The starting design is a 94-residue minibinder that sits against the strands and adjoining loops of sporulation protein YqfC, from a Clostridia bacterium.

Target sequence: MAKKKSRVAQKTRQLQEQVVDLLEMPQDVLLDLPKLTMTGRQKLLLENHRGIIEYGLTRVRVKTTAGQLTILGEELLLKNLKPGEMLVEGKISSVTIED

Starting design: EDYLLFPLKSPDPETGEPRSIIIDPGENPPKLYIYVYKDGELELIEIEDKEEKLKYLDEILEFLEELMKSKSERLREEGKEMYEKVKKLKEKVQ

On the binder's strand side, Leu5 and Pro7 meet target Tyr55, Pro18 meets target Glu54, and Tyr37 covers target Ile53 and Lys63. On its helical side, Ser72 and Arg74 hydrogen-bond to target Glu75, and Glu78 pairs with target Lys79. All structures and changes in binding described here come from computation, not measurement.

The first mutant is Tyr37Phe+Leu42Ala+Glu43Tyr. Tyr37 rests on target Ile53 and Lys63, Leu42 grazes target Arg50, and Glu43 has no lasting contact. The edits are predicted to leave the binder about as potent as the start, which is kept. In a shifted pose, Phe37 retains its partners and adds target Gly51 and Ile52, suggesting that the hydroxyl is dispensable.

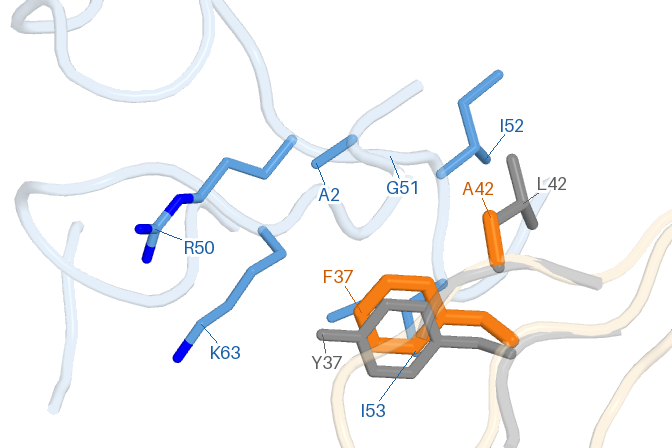
Tyr37Phe+Leu42Ala near target Arg50, Ile53 and Lys63, with the old binder overlaid on the new pose (old side chains gray, new ones orange, target residues blue). Dashes in these pictures mark polar contacts in a single prediction; the text follows the consensus of the predictions, so the two can differ.

Pro7Ile replaces the first-strand proline that lies against target Tyr55. Its predicted consequence for complex formation is a loss. No reliable pose emerges; proline's compact ring or constrained backbone may suit this spot beside the tyrosine.

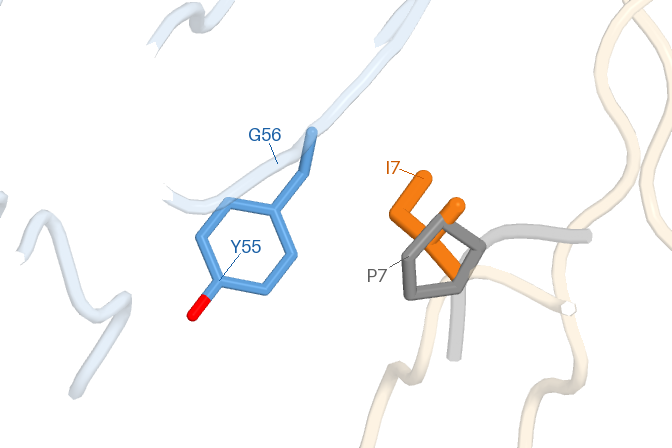
Pro7Ile beside target Tyr55 and Gly56.

Leu5Ile+Tyr37Trp+Leu42Gln changes the leucine on target Tyr55 and Leu81, the ring on target Ile53 and Lys63, and the leucine near target Arg50. Predicted affinity improves, and this becomes the running best. The pose shifts, with Ile5 also reaching target Leu78 and Trp37 also covering target Gly51, while Gln42 stays peripheral. Fuller hydrophobic packing is a plausible cause, though no edit is isolated.

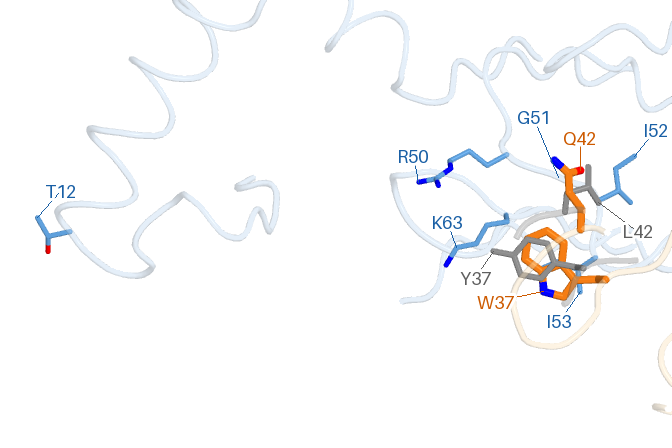
Tyr37Trp+Leu42Gln near target Arg50, Gly51, Ile53 and Lys63.

Next is Asp2Ser+Phe6Tyr+Tyr35Trp+Leu75Asn. Asp2 meets target Asn80 and Lys82, Phe6 brushes target Tyr55, Tyr35 hydrogen-bonds to the backbone of target Ile52, and Leu75 leans on target Glu75 and Leu77. What the edits do, in the prediction, is sharply reduce binding. The pose is uncertain, but losing Tyr35's hydroxyl and making position 75 polar could both contribute.

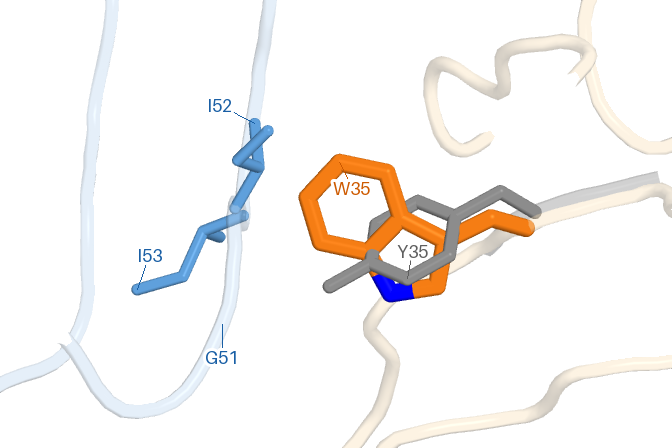
Tyr35Trp overlaid on the earlier pose, near target Gly51, Ile52 and Ile53.

Asp2Pro+Pro7Ala+Pro18Arg+Leu67Met alters the aspartate on target Asn80 and Lys82, the prolines on target Tyr55 and Glu54, and a leucine skimming target Leu57 and Leu77. If these edits are introduced, binding is expected to weaken greatly. The binder cannot be placed with confidence. Removing Pro7 is a suspect, given Pro7Ile, but the other edits may share the blame.

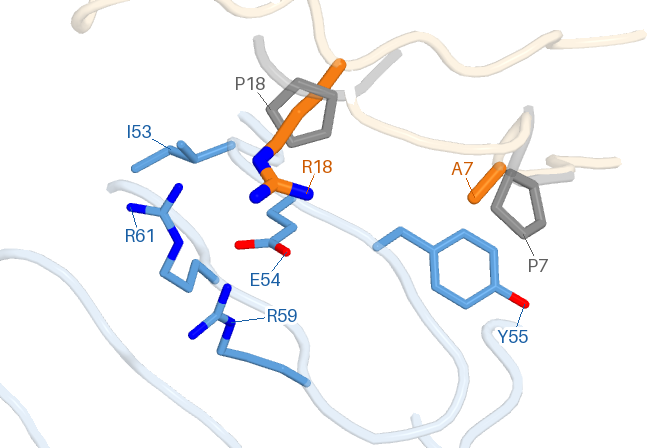
Pro7Ala+Pro18Arg overlaid on the earlier pose, near target Glu54, Tyr55, Arg59 and Arg61.

Pro7Leu+Tyr35Arg+Trp37Tyr changes strand residues that cover target Tyr55, target Ile52, and the target's Gly51, Ile53 and Lys63, respectively. Given these edits, the binder is predicted to bind far worse, with no dependable pose. Tyrosine serves at position 37 in the start, so the likelier causes are losing Pro7 and putting a charge against hydrophobic target Ile52.

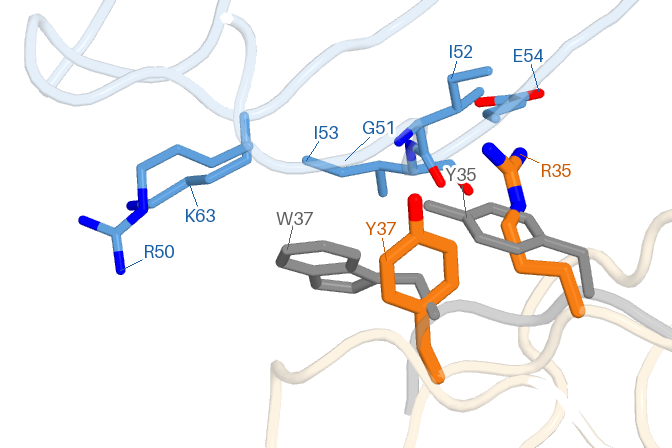
Tyr35Arg+Trp37Tyr overlaid on the earlier pose, near target Arg50, Ile52, Ile53 and Lys63.

In Asp2Gly+Ile5Val+Ser20Thr+Leu75Val, the outgoing Asp2 touches target Asn80 and Lys82, Ile5 and marginally Ser20 touch the target's Tyr55 patch, and Leu75 touches target Glu75 and Leu77. The edits may leave the binder, as modelled, about as potent as the running best, which stands. Val5 trades target Leu81 for Ile52 and Asn80, and Val75 loses target Leu77. The shifted pose may compensate, since Thr20 meets target Ile52 and Tyr3 gains a backbone hydrogen bond with target Asn80.

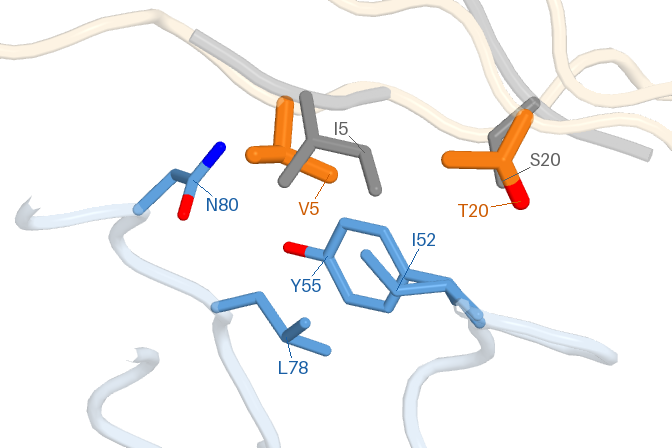
Ile5Val+Ser20Thr near target Ile52, Tyr55, Leu78 and Asn80, with the old binder overlaid on the new pose.

Lys31Ala trims a third-strand residue that has no stable contact with the target. The computed consequence for complex formation is a large gain, and the edit is carried forward. The pose shifts, but Ala31 has no stable contact either, so direct contacts do not explain the result. Removing a long, charged side chain may indirectly change how the binder settles.

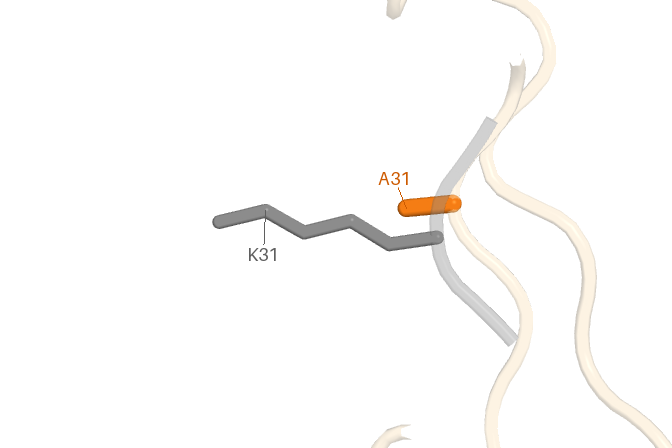
Lys31Ala, with no target residue close enough to draw.

Glu1Gln+Asp2Glu+Glu17Leu+Leu64Ala changes the aspartate on target Asn80 and Lys82, along with residues that lack persistent contacts. Predicted affinity improves on the running best, and all these edits are kept. As the pose shifts, Leu17 lands on target Glu54, Gln1 grazes target Leu81 and Lys82, and Arg74 gains a hydrogen bond to the backbone of target Glu89. Some helical-side packing is lost, including Leu75 on target Leu77. Removing an acid near target Glu54 may help, though that edit is not tested alone.

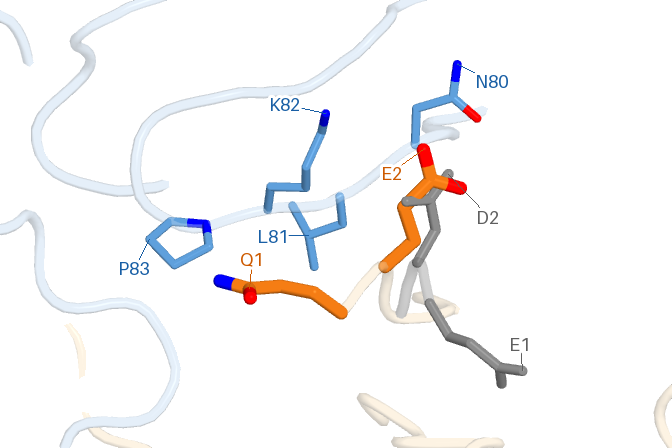
Glu1Gln+Asp2Glu near target Asn80, Leu81 and Lys82, with the old binder overlaid on the new pose.

Gln1Asp+Tyr3Glu+Arg74Gln spans both sides of the interface. Gln1 is marginal, Tyr3 covers target Leu22 and Leu81 and bonds backbone to backbone with the latter, and Arg74 forms a salt bridge with target Glu75. The predicted effect is to cut binding severely. No trustworthy pose results; removing an aromatic ring and a positive partner for an acid could each be costly.

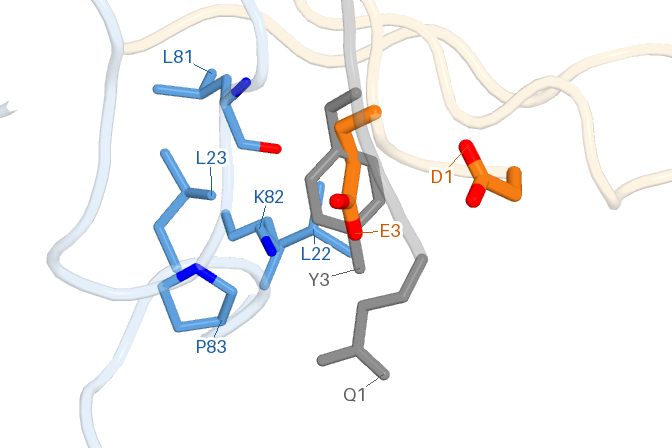
Gln1Asp+Tyr3Glu overlaid on the earlier pose, near target Leu22, Leu81 and Lys82.

Tyr35Ile+Lys69Asn+Glu78Ala replaces the tyrosine on target Leu23 and Ile52, a lysine with no regular partner, and the glutamate that lies on target Leu77 and pairs with target Lys79. With these edits introduced, binding is expected to weaken markedly. In a shifted pose, Ile35 only skims target Ile52 and Ala78 only skims target Leu77. The tyrosine's hydrogen bond and the glutamate's salt bridge both disappear, and either loss could matter.

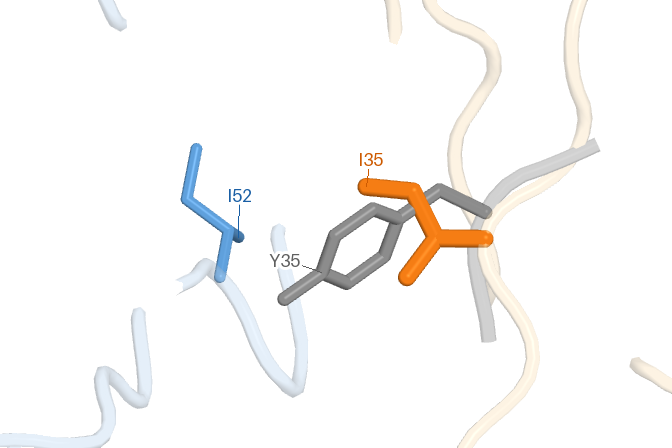
Tyr35Ile beside target Ile52, with the old binder overlaid on the new pose.

Glu43Phe puts a ring at a fourth-strand position with no consistent target contact. Given this edit, the binder is predicted to bind about the same, and the running best is retained. The pose moves, but Phe43 finds no lasting partner, probably because it lies outside the interface.

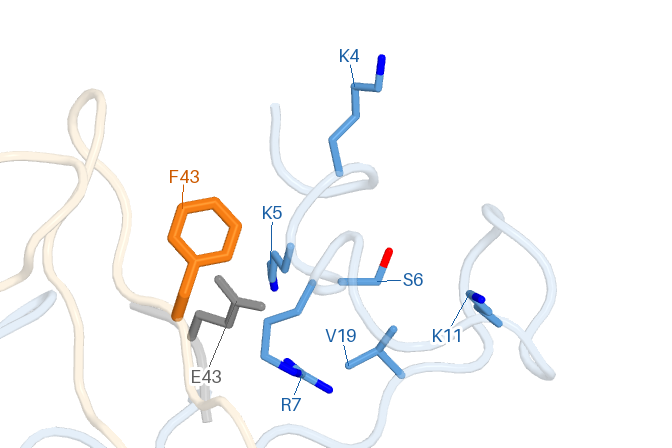
Glu43Phe with target Lys4, Arg7, Lys11 and Val19.

Glu2Asn+Tyr3Phe+Ile5Ser+Gln42Asp mainly alters the N-terminal stretch, which covers target Leu22, Tyr55, Leu78 and Asn80 through Lys82; Gln42 lightly touches residues including target Glu24 and Arg50. The edits are predicted to render the binder far less potent. The pose is unresolved, but small, polar Ser5 seems a poor match for the hydrophobic patch that isoleucine fills.

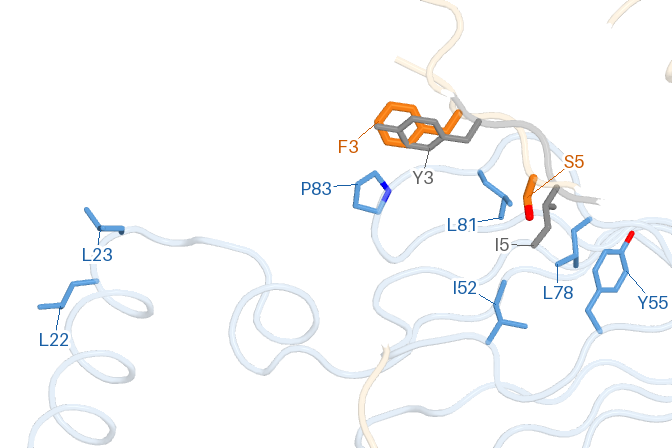
Tyr3Phe+Ile5Ser near target Leu22, Tyr55, Leu78 and Leu81.

Ile5Val+Pro7Met+Tyr35Asn changes the first-strand residues on target Tyr55 and the tyrosine on target Leu23 and Ile52. The modelled consequence for complex formation is a large loss. In the new pose, Met7 reaches target Glu54 and Tyr55, but Val5 leaves target Leu78 and Leu81, and Asn35 holds nothing steadily. Since an earlier mutant tolerates Val5, the other edits are the stronger suspects.

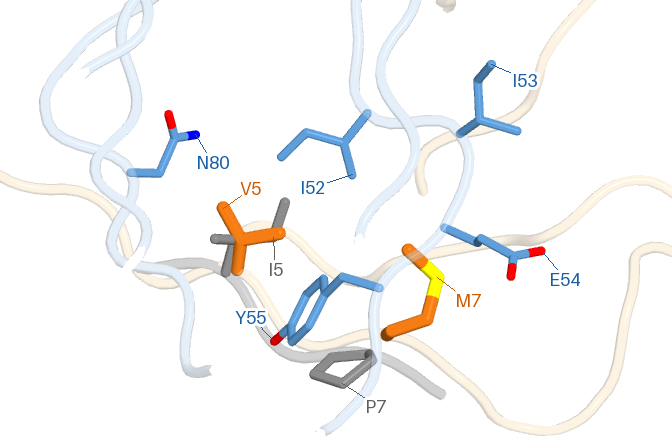
Ile5Val+Pro7Met near target Glu54, Tyr55 and Asn80, with the old binder overlaid on the new pose.

Gln1Tyr+Arg74Asp+Leu75Tyr changes the residue brushing target Leu81 and Lys82, and the second-helix pair that holds target Glu75. Predicted affinity declines steeply from the running best. There is no reliable pose, but Asp74 would probably repel target Glu75 and Glu89, and the bulkier Tyr75 may add strain.

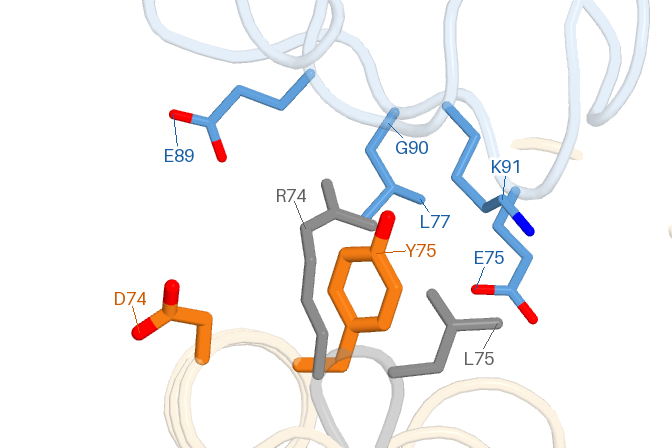
Arg74Asp+Leu75Tyr near target Glu75, Leu77 and Glu89.

Pro7Gln+Tyr33Phe+Glu52Asp replaces the proline on target Tyr55, a tyrosine on target Leu22, and a helix residue without lasting contacts. What these edits do, as computed, is greatly reduce binding. Gln7 hydrogen-bonds to the backbone of target Tyr55, but the pose shifts and Tyr3 loses its packing and backbone bond with target Leu81. The new polar contacts apparently do not make up for this.

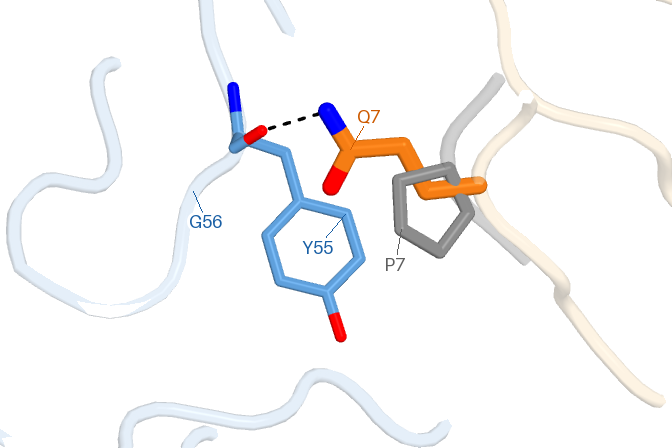
Pro7Gln beside target Tyr55 and Gly56, with the old binder overlaid on the new pose.

The best design overall carries Glu1Gln+Asp2Glu+Leu5Ile+Glu17Leu+Lys31Ala+Tyr37Trp+Leu42Gln+Leu64Ala. It is predicted to bind far better than the start, and its interface is modelled with confidence.

Final design: QEYLIFPLKSPDPETGLPRSIIIDPGENPPALYIYVWKDGEQELIEIEDKEEKLKYLDEILEFAEELMKSKSERLREEGKEMYEKVKKLKEKVQ

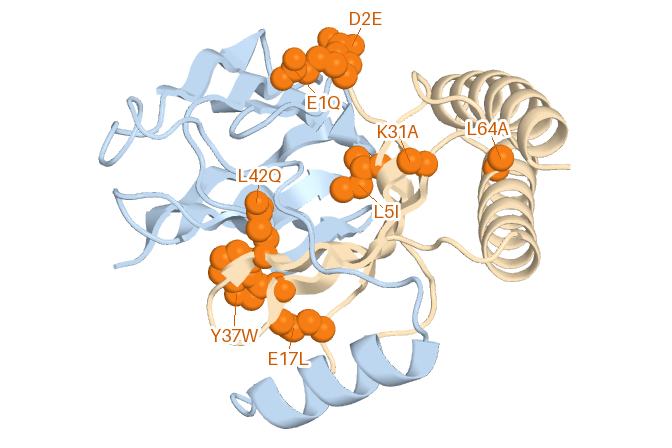
The final complex, with the target pale blue, the binder pale orange and side chains that differ from the start as orange spheres.

The predictions favor a binder whose strands cover the target's hydrophobic surface. That means proline at position 7 against target Tyr55, an aliphatic residue such as isoleucine at 5 for target Leu78 and Leu81, tyrosine at 35 for packing and hydrogen bonding at target Ile52, and an aromatic ring at 37 over target Ile53 and Lys63. Around this core, they favor Tyr3 along target Leu81, Arg74 facing target Glu75, and Glu78 facing target Lys79. Alanine is also preferred to lysine at 31, for reasons that remain unclear.

Only the preferences at 7 and 31 are supported by single edits; the rest are inferred from contacts and combined edits. With that caution, the predictions argue against replacing Pro7 or Tyr35, putting a small polar residue at 5 or an acid at 3, and neutralizing or reversing the charge at 74. They show no benefit from a ring at 43.